# Fitting an antibody to a DUF1858 domain

An arginine stands out from one helix of the target, beside an exposed leucine and near a cysteine-rich turn. This site belongs to the DUF1858 domain-containing protein of Euryarchaeota archaeon RBG_16_68_12, and the binder is an antibody Fv. Every structure and effect described here comes from computation, not measurement.

Target sequence: MRPARPAKRSARITGKEAVHDLAERDPGLRLALLSYGICGCCVGDAPLADAAAQRGVDLKSLLKELNALV

Starting antibody: VH: EVQLVQSGAEVKKPGESLKISCKGSGYIFKSNTIGWVRQMPGKGLEWMGFILLYFSRTNYAPSFQGQVTISADKSISTAYLQWSSLKASDTAMYYCARDLSRSPLGEFWSWGQGTLVTVSS VL: DIQMTQSPSSLSASVGDRVTITCRASQSVGSYLAWYQQKPGKAPKLLIYAASSLESGVPSRFSGSGSGTDFTLTISSLQPEDFATYYCQQTEYSDMTFGQGTKVEIK

Antibody residues are marked HC (heavy chain) or LC (light chain), and unmarked residues are the target's. Numbering runs sequentially along each chain. At the start, the light chain meets Arg30 and the cysteines, while the heavy chain covers Leu31 and reaches Glu65 and Leu69. Each mutant is made from, and compared with, the best design so far, called the template.

## HC L52F

HC Leu52, in CDR-H2, rests against Leu31 and Ala32. Does phenylalanine here tend to improve or spoil predicted binding?

Prediction: It tends to improve it. The ring keeps both contacts and adds Ser35 and Leu69, probably filling space that leucine leaves empty. This mutant becomes the template.

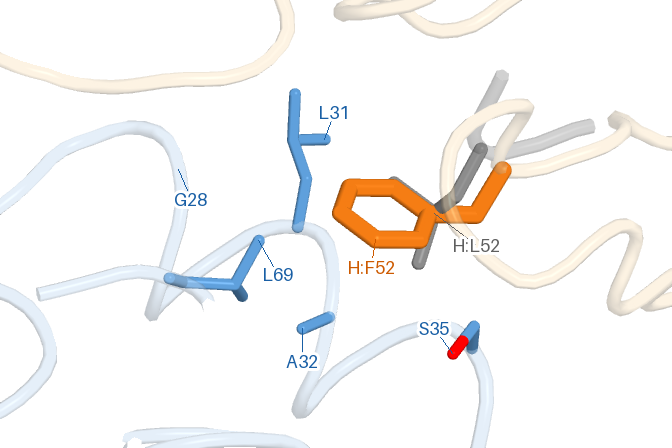
HC L52F near Leu31, Ala32, Ser35 and Leu69, with the old side chain gray, the new one orange and target residues blue. Only one of the repeated predictions is pictured each time, with dashes for its possible hydrogen bonds; the discussion ignores those that don't recur across predictions.

## HC F52N

HC Phe52 now touches Leu31, Ala32, Ser35 and Leu69. Is an asparagine mutant expected to bind more poorly than the template?

Prediction: Yes, more poorly. Asparagine finds no stable contact, and HC Tyr54 leaves Leu69, although HC Asn59 settles against Ser35. A small polar amide seems ill suited to this greasy patch.

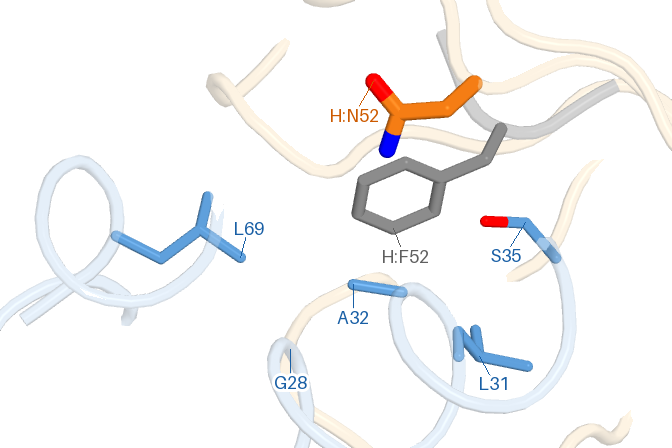
HC F52N with target Leu31, Ala32, Ser35 and Leu69.

## LC Y32N and LC E92D

LC Tyr32, in CDR-L1, lies against Arg30. LC Glu92, in CDR-L3, holds that arginine by a salt bridge and a backbone hydrogen bond, and also bonds to the backbone of Cys41 and Cys42. With asparagine and aspartate in their respective places, would modelled binding get stronger?

Prediction: No, it would weaken. LC Asn32 only grazes Arg30, and LC Asp92 keeps just its Cys41 contacts. Both side chains may be too short, but their effects cannot be separated.

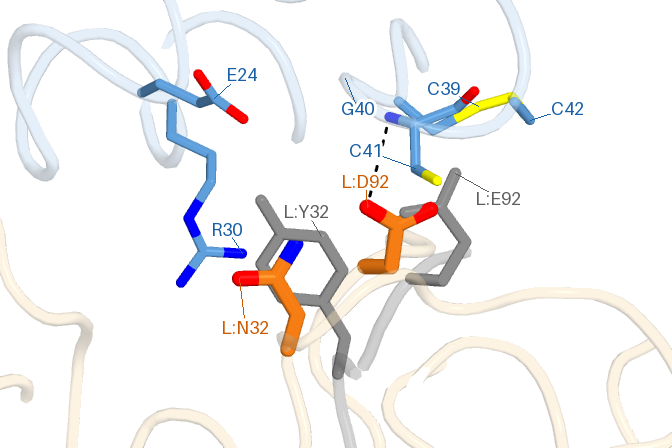
LC Y32N and LC E92D with target Arg30, Cys41 and Cys42.

## HC F55D and HC D99S

HC Phe55, in CDR-H2, leans on Glu65 and Leu69, while HC Asp99, in CDR-H3, just brushes Leu31. Do aspartate at 55 and serine at 99 improve or spoil computed binding?

Prediction: They spoil it badly. The complex cannot be placed with confidence, so the new contacts are unknown. Repulsion between HC Asp55 and Glu65 is plausible, though losing HC Asp99 could also unsettle its loop.

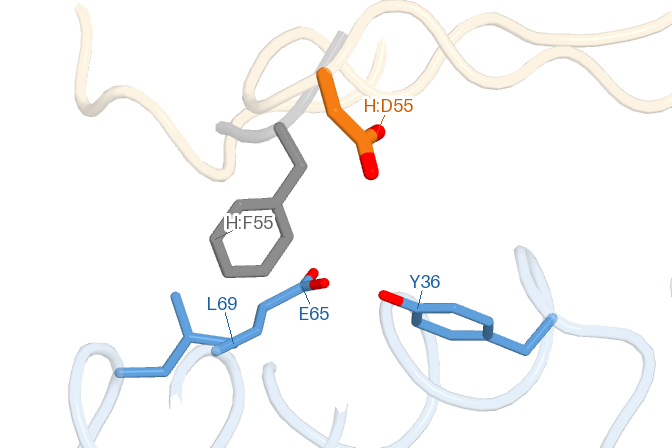
HC F55D with target Tyr36, Glu65 and Leu69.

## HC F50L

HC Phe50, in CDR-H2, covers Leu34 and Ser35. Is the leucine mutant a poorer predicted binder than the template?

Prediction: Yes, a poorer one. Leucine scarcely reaches Ser35, and HC Tyr54 loses Leu69. HC Arg57 and HC Asn59 gain hydrogen bonds to Ser35, which apparently do not make up for the ring's broad surface.

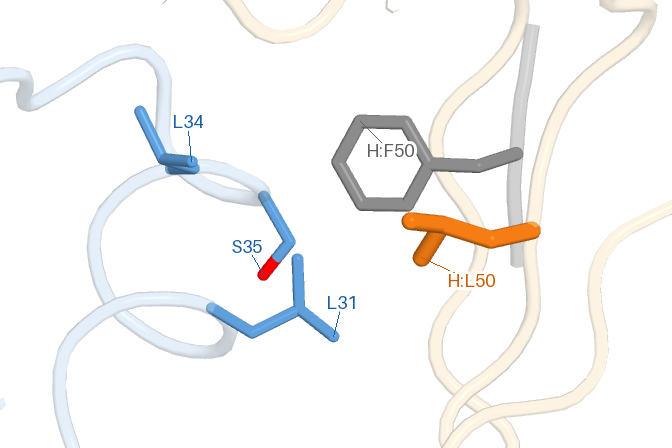
HC F50L with target Leu31, Leu34 and Ser35.

## HC F52W

HC Phe52 sits among Leu31, Ala32, Ser35 and Leu69. If the antibody carried tryptophan there, would its predicted binding get stronger?

Prediction: No, it would weaken instead. Tryptophan touches Ala32, Glu65 and Leu69 but gives up Leu31 and Ser35, while HC Tyr54 and HC Phe55 both lose Leu69. The double ring probably overfills the space and displaces its neighbours.

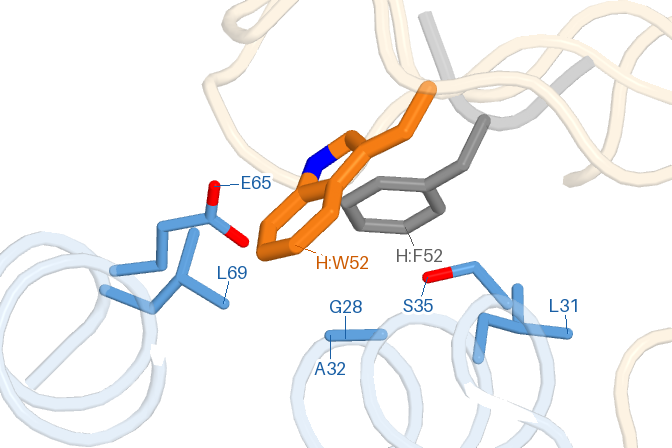
HC F52W with target Leu31, Ala32, Glu65 and Leu69.

## HC F55R

HC Phe55 contacts Glu65 and Leu69. Does a change to arginine tend to improve or spoil modelled binding?

Prediction: It seems to do neither. Arginine gives up Leu69 and forms a salt bridge with Glu65. HC Tyr54 also meets Glu65, and HC Arg57 bonds to Ser35. These gains may offset the lost hydrophobic contact. The template keeps phenylalanine.

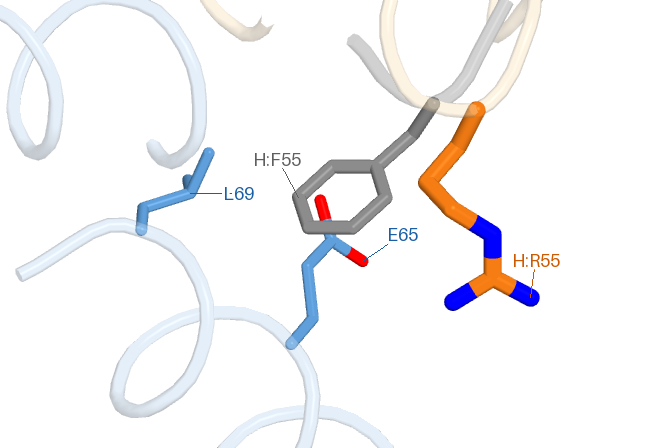
HC F55R with target Glu65 and Leu69.

## HC Y54L

HC Tyr54, in CDR-H2, rests on Leu69. Is the leucine mutant expected to be a poorer binder?

Prediction: No, about an equivalent one. Leucine also reaches Leu69, and HC Asn59 gains a hydrogen bond to the Leu34 backbone. The contact apparently needs no aromatic ring, but the change is not carried forward.

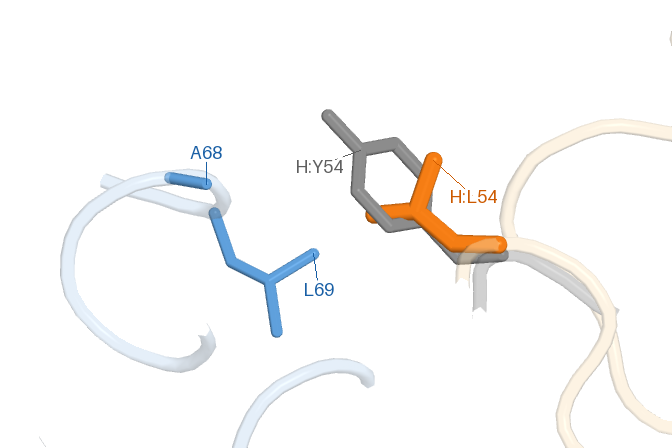
HC Y54L with target Ala68 and Leu69.

## HC L105F and LC Y32F

HC Leu105, in CDR-H3, touches Pro27, Arg30 and Leu31, and LC Tyr32 flanks Arg30. With phenylalanine at both positions, would computed binding get stronger?

Prediction: No, it would stay about the same. LC Phe32 still lies against Arg30, suggesting that this contact depends on the ring more than the hydroxyl. HC Phe105 merely skims Arg30, and the contacts do not explain why the pair is tolerated. Neither change is kept.

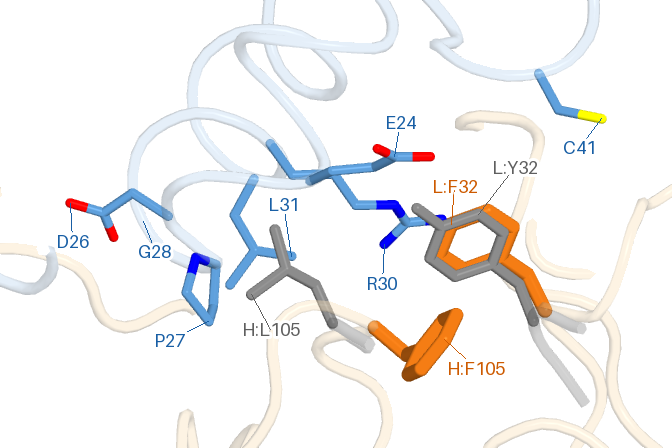
HC L105F and LC Y32F with target Pro27, Arg30 and Leu31.

## HC N59P

HC Asn59, in CDR-H2, makes only faint contact with Leu34, Ser35 and Gly37. Does proline improve or spoil predicted binding?

Prediction: It tends to spoil it. Proline presses on Ser35, but HC Arg57 loses its hydrogen bond to Tyr36 and its salt bridge with Glu65. The constrained backbone may shift that nearby arginine.

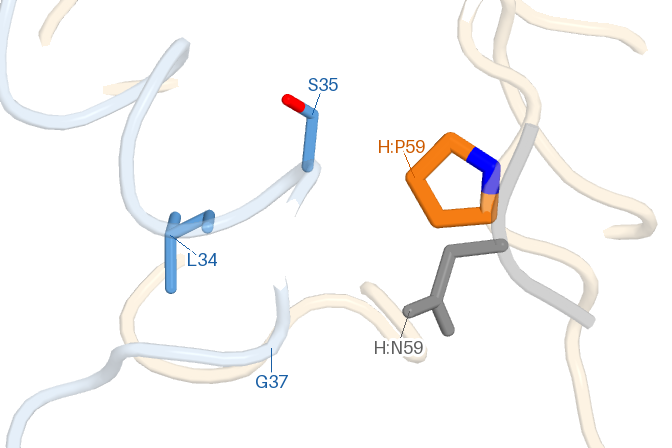
HC N59P with target Leu34, Ser35 and Gly37.

## HC T58A

HC Thr58, in CDR-H2, hardly reaches Ser35. Is the alanine mutant a poorer modelled binder than the template?

Prediction: No, it is a better one. Alanine has just as little contact, but HC Asn59 now sits against Ser35. The benefit may be indirect, through a small adjustment of the strand. This mutant becomes the template.

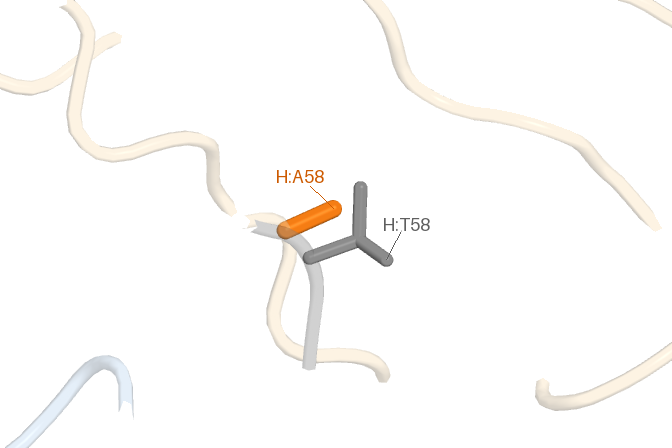
HC T58A, with no target residue near enough to draw.

## HC P104G

HC Pro104, in CDR-H3, lies against Pro27. If the antibody carried glycine there, would expected binding get stronger?

Prediction: No, it would weaken. The glycine backbone bonds to Arg30, but the Pro27 contact goes and HC Ser31 leaves Gly28. Proline probably supplies both a nonpolar surface and useful stiffness.

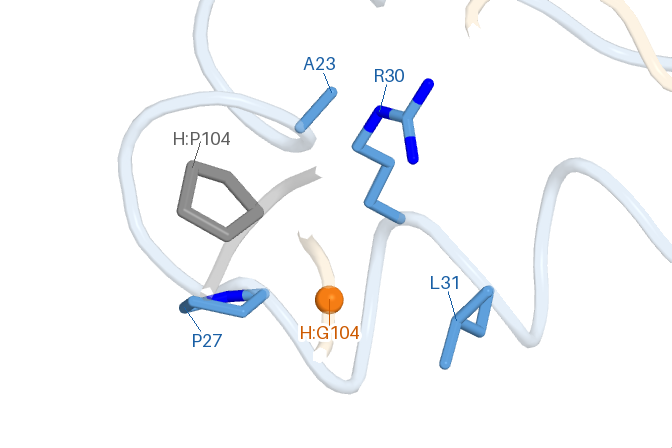
HC P104G with target Pro27, Arg30 and Leu31.

## HC T33V and HC S103T

HC Thr33, in CDR-H1, contacts Leu31, and HC Ser103, in CDR-H3, grazes Pro27. Do valine at 33 and threonine at 103 improve or spoil computed binding?

Prediction: Together they improve it, and both enter the template. The contacts stay the same and so do not explain the gain. Replacing a hydroxyl with a methyl beside Leu31 makes chemical sense, but neither change can be credited alone.

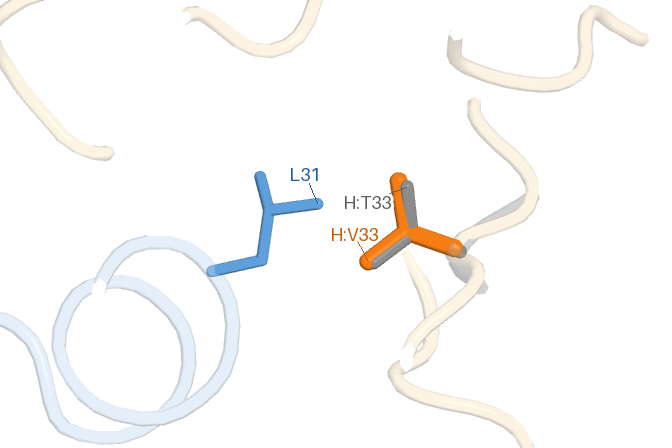
HC T33V with target Leu31.

## HC P104G on the updated template

HC Pro104 now follows a threonine and only brushes Pro27. Is the glycine mutant a poorer predicted binder in this setting?

Prediction: Yes, far poorer. Glycine lightly touches Arg5, Pro27 and Leu31, and the interface shifts. HC Lys30 loses Ala68 and Leu69, and HC Ser31 loses Gly28. New contacts join HC Tyr54 to Leu69, HC Leu100 to Arg2 and HC Arg102 to Gly28. This suggests that proline matters chiefly by shaping the loop.

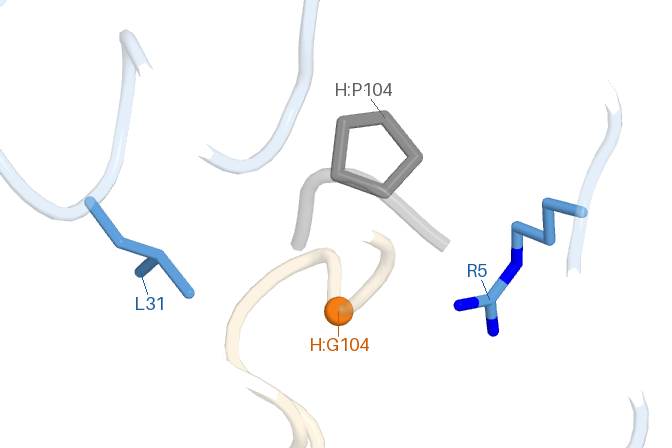
HC P104G with target Arg5 and Leu31, the old binder overlaid on the new pose.

## HC F52N on the updated template

In this template, HC Phe52 meets Leu31, Ala32 and Leu69. Would asparagine make modelled binding stronger?

Prediction: No, it would weaken greatly. Asparagine again lacks a lasting contact. HC Asn59 gains a hydrogen bond to the Ser35 backbone, while LC Ser94 loses one to the Leu34 backbone. The hydrophobic patch is probably left unfilled, as before.

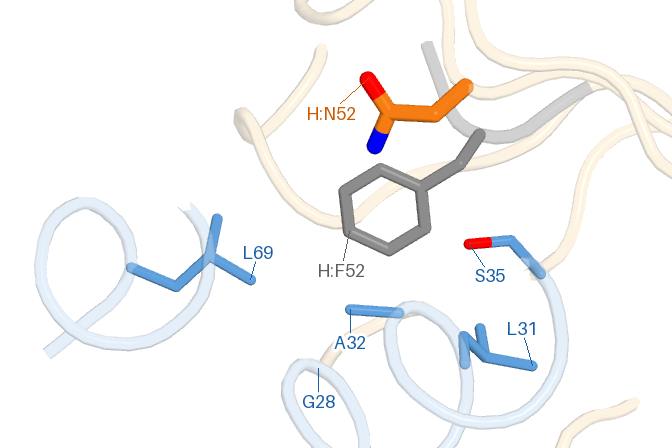
HC F52N with target Leu31, Ala32 and Leu69.

## HC R57F

HC Arg57, in CDR-H2, lies along Ser35 and Tyr36, hydrogen bonds to Tyr36 and forms a salt bridge with Glu65. Does phenylalanine improve or spoil predicted binding?

Prediction: It spoils it severely. No reliable arrangement of the complex emerges. The likely reason is that phenylalanine offers bulk without arginine's positive charge or hydrogen bond donors.

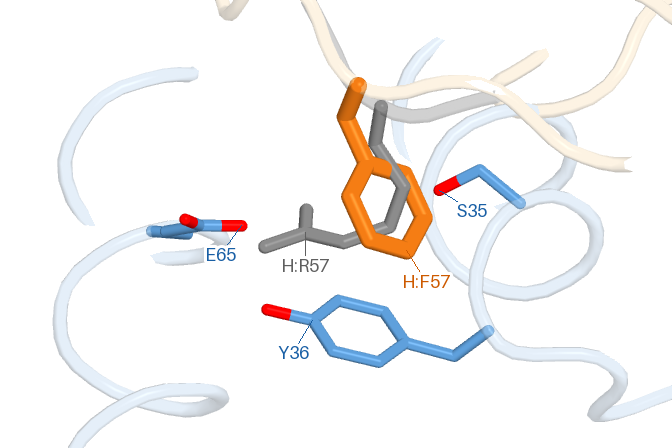
HC R57F with target Ser35, Tyr36 and Glu65, the mutant overlaid on the template's pose.

## HC F52L

HC Phe52 links Leu31 and Ala32 with Leu69. Is a mutant that restores the original leucine expected to bind more poorly?

Prediction: Yes, more poorly. Leucine retains only Ala32, HC Lys30 loses Leu69, and LC Ser94 trades its hydrogen bond to Leu34 for simple contact. The ring's reach still appears to matter, and phenylalanine stays.

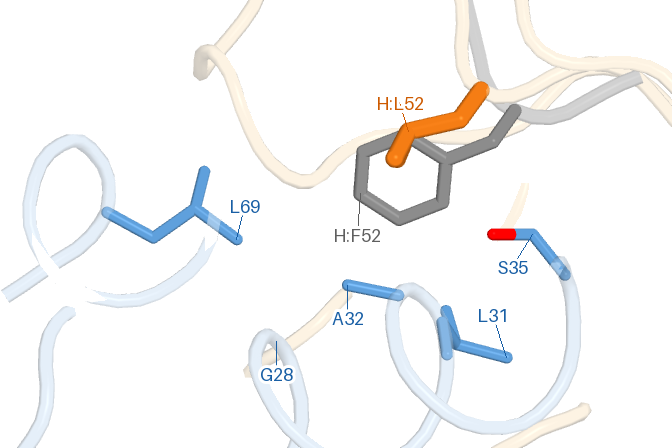
HC F52L with target Leu31, Ala32 and Leu69.

## The design with HC T33V, L52F, T58A and S103T

The best design carries these four changes and the original light chain. It is predicted to bind far better than the starting antibody, with moderate confidence in the modelled interface.

Final antibody: VH: EVQLVQSGAEVKKPGESLKISCKGSGYIFKSNVIGWVRQMPGKGLEWMGFIFLYFSRANYAPSFQGQVTISADKSISTAYLQWSSLKASDTAMYYCARDLSRTPLGEFWSWGQGTLVTVSS VL: DIQMTQSPSSLSASVGDRVTITCRASQSVGSYLAWYQQKPGKAPKLLIYAASSLESGVPSRFSGSGSGTDFTLTISSLQPEDFATYYCQQTEYSDMTFGQGTKVEIK

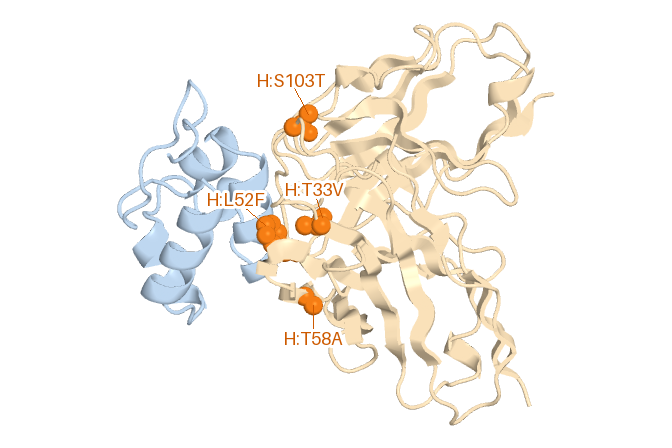
The whole final complex, with the target pale blue, the binder pale orange and the changed side chains as orange spheres.

## What this target wants

The predictions favor well-fitted hydrophobic side chains around Leu31, Ala32, Leu34 and Leu69. At HC 52, phenylalanine does better than smaller leucine, polar asparagine or bulkier tryptophan, and it also beats leucine at HC 50. Valine at HC 33 is favored together with threonine at HC 103, and alanine is favored at HC 58. HC 54 accepts either tyrosine or leucine.

The charged sites appear to want long partners of opposite charge. The favored design keeps HC Arg57 against Glu65 and Tyr36, with phenylalanine or arginine acceptable at HC 55, where an acid is suspect. Arg30 and the cysteine turn are served by LC Glu92 and an aromatic ring at LC 32, and shortening both together is disfavored.

Finally, the predictions favor preserving backbone shape, even where direct contact is slight: keep proline at HC 104, and avoid introducing it at HC 59.